# Minibinder variants against Mitsuokella phosphoribosyl-ATP pyrophosphohydrolase

The surface covered by the binder is a helical stretch of phosphoribosyl-ATP pyrophosphohydrolase from Mitsuokella. It runs from an arginine flanked by hydrophobic side chains, through a glutamate-rich middle, to a patch of valine, tyrosine and leucine. The binder is a helical miniprotein of 94 residues.

Target sequence: MWGDGMKIYTERDLPMPVLHDKHQTYDANTSVRTWFQKLQEEVVEAHEKAVYYQLAGEDDEERRAGLAEELTDIKTVCETYLHALGYDGCERAAIQRQVNEKNKRRGYLMPFTSTMSTEKGGEGR

Starting binder: DDNEEADDKLANSAGDTGLSLPENKDKLDRLWKVLRKLVWRFWDAQFDFIDASMAGDDDAAGAAAQKAYITGQKITATQITITFTVMRIIELQQ

Structure prediction before any mutation:
């Protein structure tokens, strides 16, 4: 890959919407109640994994991976809801770019000074 | 069949101080399951309130609001018990 081609979010950079599970279909007919119950369920699961990660110590790769998976499940529920609201992949990517630009204007995507950036210590994770 | 009574007892068990490290870890696992059920119930009650209110059903809206309130209290108790259980695990691991 040449240059910095990863600065523009496209549909392929987004989670894939989930169309169903063993119990139900996820589409425009799925109630607002179901979406928020689903989202809150994933938040509790992520909270649980975060506590177990901290208790095990930050070098526990298995616990860290479990937390990362639950956080990714939250992203997936959000993307699935956006898809059910009628936003196609290009529209969802555009929404993400709008949020990225908002945070950029606020300065939240820039690191502090170079000194602060390099004091991470370089320890692996 | 009354899992709610057992769940309530667990949610209010912050004062149990005699448990071993494995017992506290098992207790913590069970507390997360209780919390998930309560959070689900809380959102269910909030949407029941909205539905009943929009339908003009004041009795159902009142019942849903009371359910949300009671469930919210149980969530708080469960979270406090989780906090103390985590604290005891940390103490026992030292």
């Amino acid at each position: 890959m040449w240059g910095d081609g990863m600065k523009i979010y496209t549909e392929r950079d987004l989670p894939m919407p989930v169309l169903h599970d063993k119990h139900q279909t996820y589409d425009a007919n799925t109630s607002v109640r179901t979406w928020f119950q689903k989202l809150q369920e994933e938040v509790v699961e992520a909270h649980e994994k975060a506590v177990y990660y901290q208790l095990a110590g930050e070098d526990d790769e298995e616990r860290r991976a479990g937390l990362a998976e639950e956080l990714t499940d939250i992203k997936t529920v959000c993307e699935t809801y956006l898809h059910a609201l009628g936003y196609d992949g290009c529209e969802r990517a555009a929404i993400q770019r709008q949020v990225n630009e908002k945070n950029k204007r606020r300065g939240y995507l820039m690191p502090f000074t170079s000194t602060m950036s390099t004091e991470k210590g370089g320890e692996g994770r | 069949d009354d899992n709610e009574e057992a769940d309530d007892k667990l949610a209010n068990s912050a004062g149990d101080t005699g448990l071993s490290l494995p017992e506290n870890k098992d207790k913590l696992d069970r507390l997360w399951k209780v919390l998930r059920k309560l959070v689900w119930r809380f959102w269910d009650a909030q949407f029941d309130f909205i539905d009943a209110s929009m339908a003009g059903d004041d009795d159902a809206a009142g019942a849903a609001a009371q359910k949300a309130y009671i469930t919210g209290q149980k969530i708080t108790a469960t979270q406090i018990t989780i906090t103390f259980t985590v604290m005891r695990i940390i103490e026992l691991q030292q």

Nothing here has been measured, as all structures and binding outcomes are computed. Each mutant is built on the current lead, initially the starting binder, and compared with it.

## 1. P22E/W40R

Binder Pro22 and Trp40, in helix 2, become charged. Their contacts are unknown because the starting binder has no reliable placement on the target. The modelled interface after P22E/W40R is plausibly as stable as before. Placement stays uncertain, and neither edit is kept.

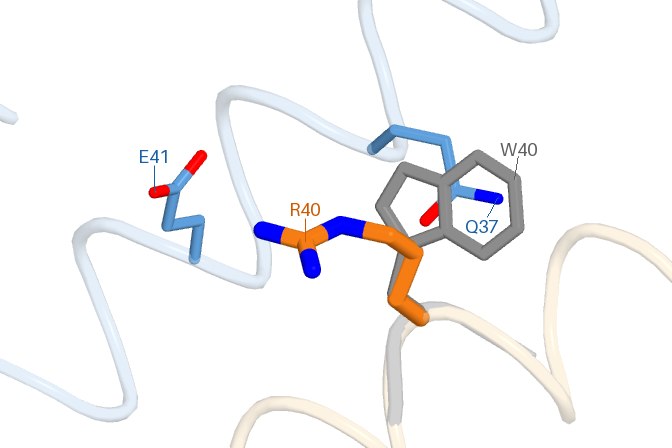
W40R near target Gln37 and Glu41, with the old side chain gray, the new one orange and target residues blue. Here and below, any dashes link polar atoms that lie close in one sampled model; only those that persist from model to model count as bonds in the text.

## 2. D44L/F47L

Leucines replace the binder's acidic Asp44 and aromatic Phe47 in helix 2. In predicted binding, this mutant is inferior to the current lead. No trustworthy pose explains the loss, and the pair is dropped.

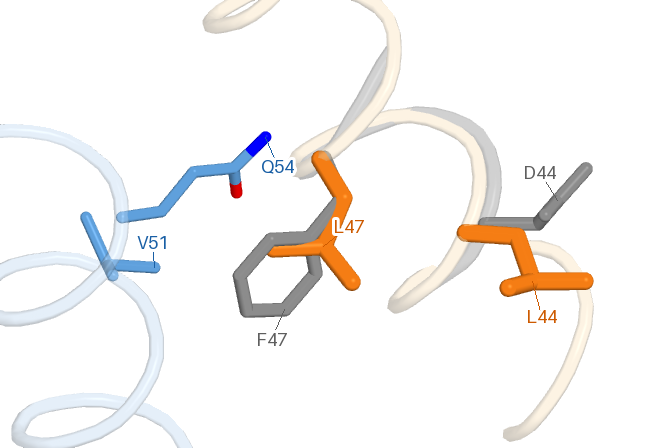
D44L/F47L near target Val51 and Gln54, with the old binder laid onto the new pose.

## 3. R36K

Binder Arg36 in helix 2 becomes lysine, retaining its positive charge. With this edit, the binder is expected to bind about equally well. Its contacts remain unresolved, and the current lead stands.

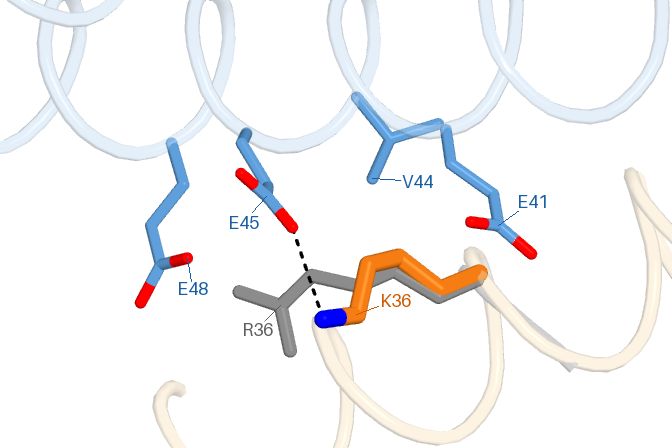
R36K with target Glu41, Val44, Glu45 and Glu48.

## 4. W40L

Binder Trp40 trades its indole ring for a smaller aliphatic side chain. Carrying W40L, the binder is predicted to attach about as firmly. The ring seems dispensable in this poorly placed design, but the edit is not kept.

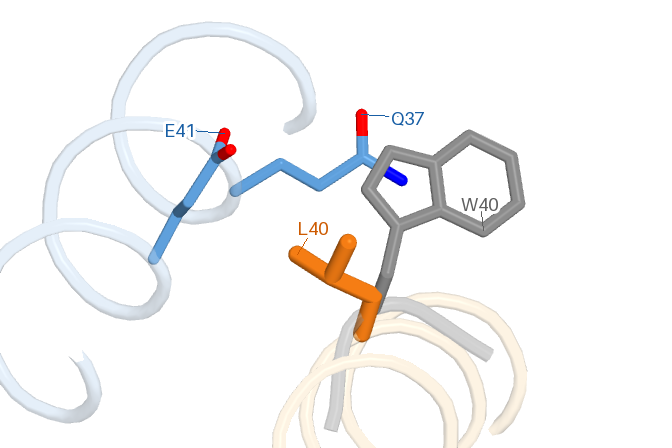
W40L with target Gln37 and Glu41.

## 5. L28Y/D44Q

In helix 2, binder Leu28 becomes aromatic and Asp44 becomes a neutral amide. The computed interface is plausibly less stable, so both edits are dropped. There are no dependable contacts to explain why.

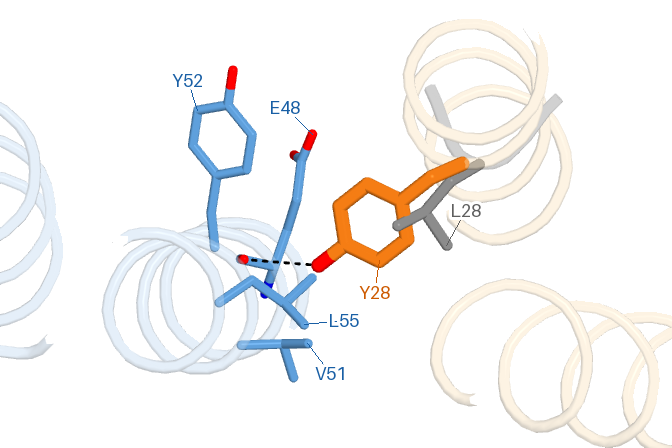
L28Y with target Glu48, Val51, Tyr52 and Leu55.

## 6. I90R/Q93R

Arginines replace binder Ile90 and Gln93 near the end of helix 3. Predicted binding is on par with the current lead. The added charge brings no clear placement, and neither edit is retained.

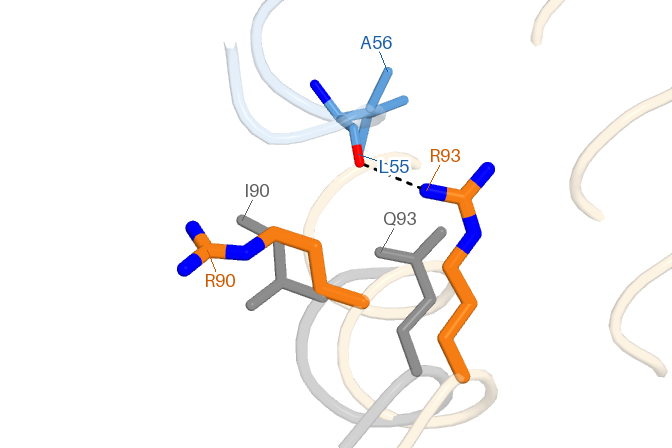
I90R/Q93R with target Leu55 and Ala56.

## 7. W32L/D44H

Binder Trp32 in helix 2 shrinks to leucine, and Asp44 becomes histidine. With both edits, the binder is expected to bind worse, and they are dropped. All three mutants lacking Asp44 fall behind, suggesting that its carboxylate matters, although none isolates it or has a reliable pose.

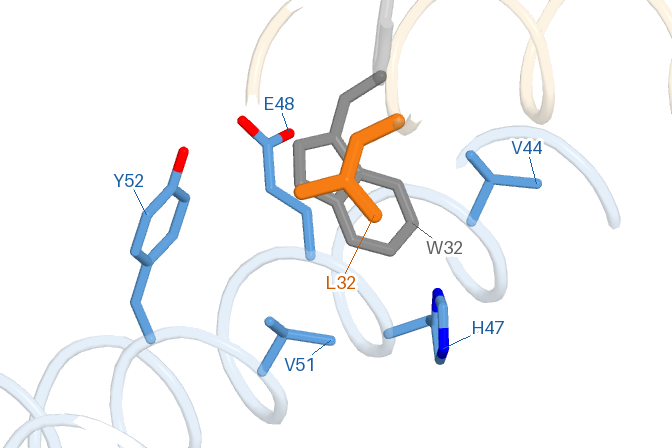
W32L with target Val44, His47, Glu48, Val51 and Tyr52.

## 8. D29E/W32E

Glutamates replace binder Asp29 and Trp32 in helix 2. Carrying both, the binder is predicted to attach with about equal firmness. Its position is still undetermined, and the starting binder remains the current lead.

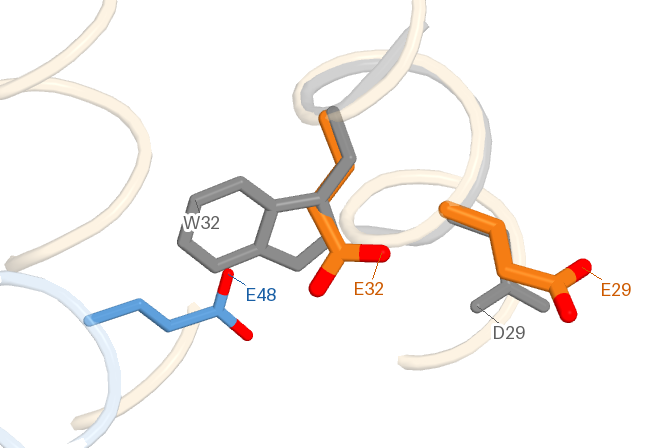
D29E/W32E near target Glu48, with the old binder superposed on the new pose.

## 9. I90S

Binder Ile90 in helix 3, whose contacts are unknown, becomes a small polar serine. The modelled interface is plausibly more stable, and this mutant becomes the current lead. The binder now has a credible pose, yet Ser90 only grazes target Leu55, so its contacts do not explain the gain.

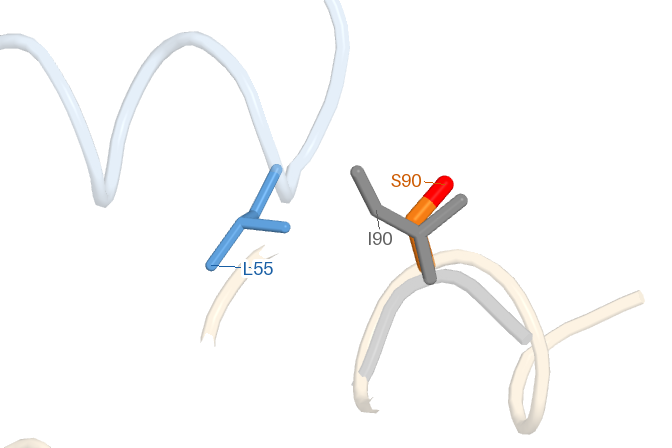
I90S with target Leu55.

## 10. R36K/F47A

Binder Arg36, which rests against target Val44 and forms a salt bridge with Glu48, becomes lysine. Binder Phe47, which covers target Val32 and Arg33, becomes alanine. In predicted binding, the mutant is inferior to the current lead and is dropped. Placement becomes uncertain again. Losing the ring's packing is a possible cause, though this pair cannot separate the two edits.

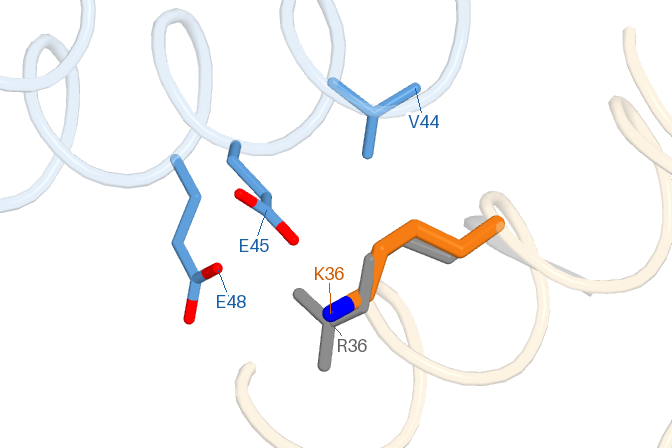
R36K with target Val44, Glu45 and Glu48.

## 11. W32F/W40R

Binder Trp32, lying against target His47, Glu48, Val51 and Tyr52, becomes phenylalanine. Binder Trp40, which meets target Gln37 through packing and a backbone hydrogen bond, becomes arginine. With these edits, the binder is expected to bind far better, and both are carried forward.

Binder Phe32 keeps the old contacts except target Tyr52, while binder Arg40 forms a salt bridge with target Glu41. Elsewhere, binder Asp44 loses a backbone hydrogen bond to target Arg33, and binder Val86 leaves target Val51. The new charge pair and a more compact ring may outweigh those losses. Neither edit can take sole credit, and W40R brought no gain alongside P22E in the starting binder.

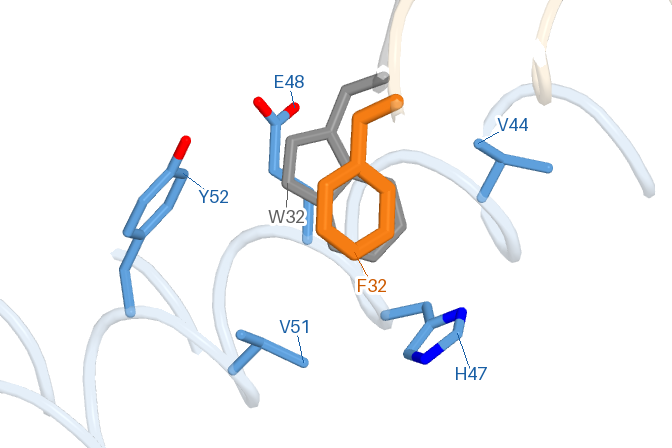
W32F with target Val44, His47, Glu48, Val51 and Tyr52.

## 12. D29H/W43L

Binder Asp29, which hydrogen-bonds to target Tyr52 and sits near the like-charged target Glu48, becomes histidine. Binder Trp43 in helix 2, touching target Phe36 and Gln40, becomes leucine. Carrying both, the binder is predicted to attach more firmly and becomes the current lead.

Binder His29 hydrogen-bonds to target Glu48, and binder Leu43 fits against target Phe36, Gln37 and Gln40. Binder Arg36 moves its salt bridge from target Glu48 to Glu45 and also touches target Glu41, while binder Arg40 gains packing against target Gln37. Relief of charge repulsion and a better fit could both contribute.

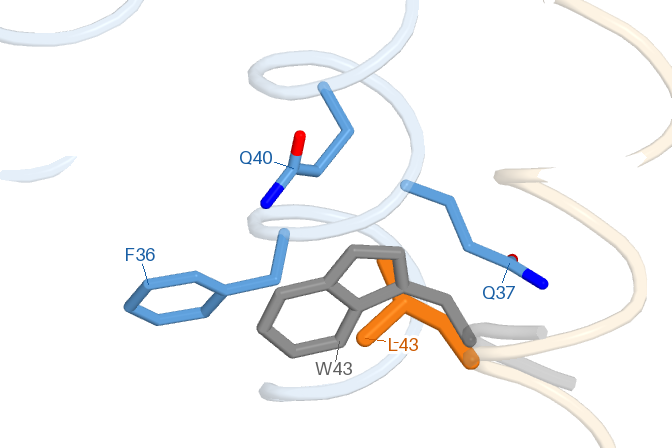
W43L with target Phe36, Gln37 and Gln40.

## 13. V86D

Binder Val86 in helix 3, in contact with target Leu55, becomes aspartate. The computed interface is plausibly far less stable, and valine stays. Binder Asp86 still meets that leucine, so the likely cost is stripping water from a carboxylate beside a nonpolar side chain that offers no compensation.

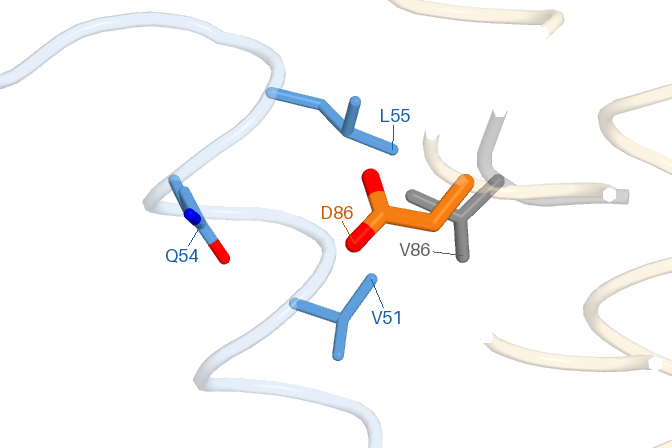
V86D with target Val51, Gln54 and Leu55.

## 14. R36K

Binder Arg36, now touching target Glu41 and Val44 and paired with Glu45, becomes lysine. In predicted binding, this mutant is superior to the current lead and replaces it.

Binder Lys36 keeps the salt bridge and lies along target Glu41 and Glu45, while binder Phe32 loses contact with target Val51. The slimmer cation may suit these glutamates once neighboring residues have changed. That would fit its lack of effect in mutant 3, and it points to F47A or the different background in mutant 10.

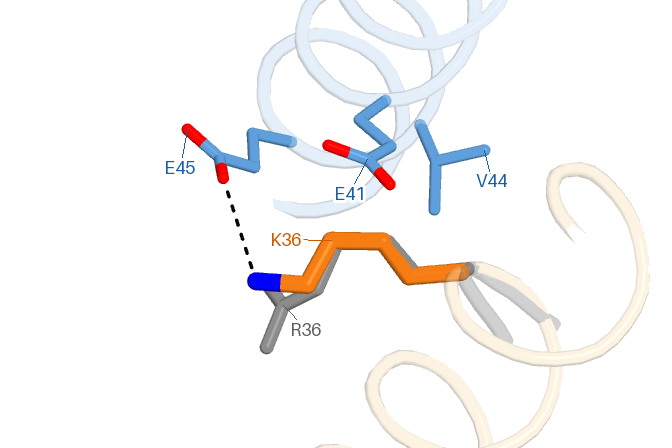
R36K with target Glu41, Val44 and Glu45.

## 15. K36Q/V86M

Glutamine replaces binder Lys36, the charge partner of target Glu45, and methionine replaces binder Val86 beside target Leu55. With these edits, the binder is expected to bind worse, so neither is kept.

Binder Gln36 hydrogen-bonds to the backbone of target Glu41 and touches that residue and Val44. Binder Met86 shifts to target Val51, which binder Phe32 also regains. However, the bridge to target Glu45 disappears, and binder Arg40 loses both its bridge to target Glu41 and its backbone hydrogen bond to Gln37. The lost charge pairs probably outweigh the new packing, though either edit could contribute.

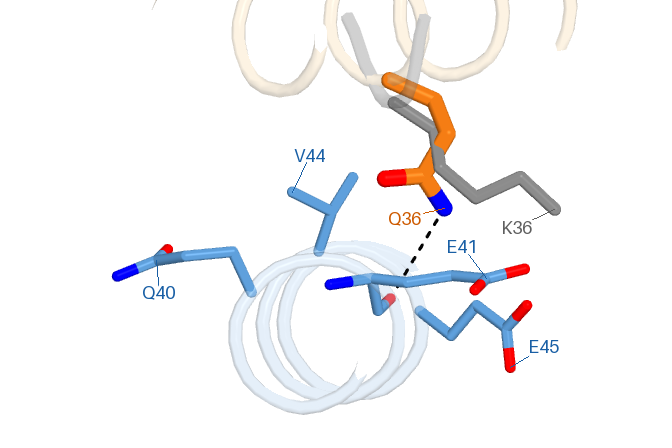
K36Q with target Gln40, Glu41, Val44 and Glu45.

## 16. F47Q

Binder Phe47, seated on target Val32 and Arg33, becomes glutamine. Carrying F47Q, the binder is predicted to attach far less firmly, and the edit is rejected. The mutant can no longer be placed reliably. The ring likely anchors this end of the interface, consistent with the setbacks in paired mutants carrying leucine or alanine here.

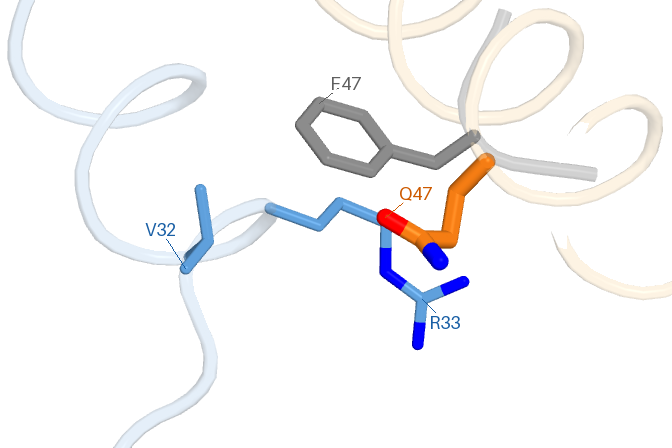
F47Q with target Val32 and Arg33.

## What the predictions favor

The best design is mutant 14, which carries D29H/W32F/R36K/W40R/W43L/I90S. Its predicted binding is far better than that of the starting binder, and its interface is modelled with confidence.

Final binder: DDNEEADDKLANSAGDTGLSLPENKDKLHRLFKVLKKLVRRFLDAQFDFIDASMAGDDDAAGAAAQKAYITGQKITATQITITFTVMRISELQQ

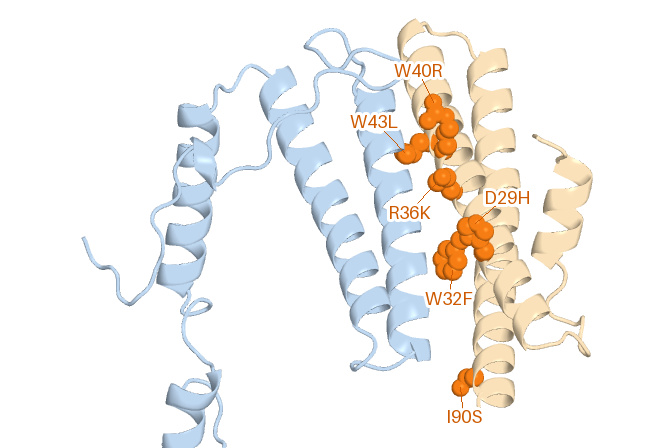
The final complex, with the target pale blue, the binder pale orange and side chains that differ from the start as orange spheres.

The predictions favor an interface carried by binder helix 2, with charges that complement the target's. Binder Lys36 and Arg40 pair with target Glu45 and Glu41, and binder His29 offers target Glu48 a hydrogen bond in place of a like charge. Binder Asp44, Asp48 and Asp51 all form salt bridges with target Arg33, although the last two aspartates are never varied.

Packing favors an aromatic ring at binder position 47, against target Val32 and Arg33. The best design also has phenylalanine at 32 and leucine at 43, each replacing tryptophan in a paired edit. Binder Leu35 and Val39 cover target Val44, and binder Leu28 meets target Tyr52. From helix 3, nonpolar binder Val86 and Ile89 cover target Leu55, with serine favored over isoleucine at nearby position 90.

The predictions argue most strongly against putting a carboxylate at binder position 86 or removing the ring at 47. On the less direct evidence of paired edits, they also disfavor replacing binder Asp44 or neutralizing position 36.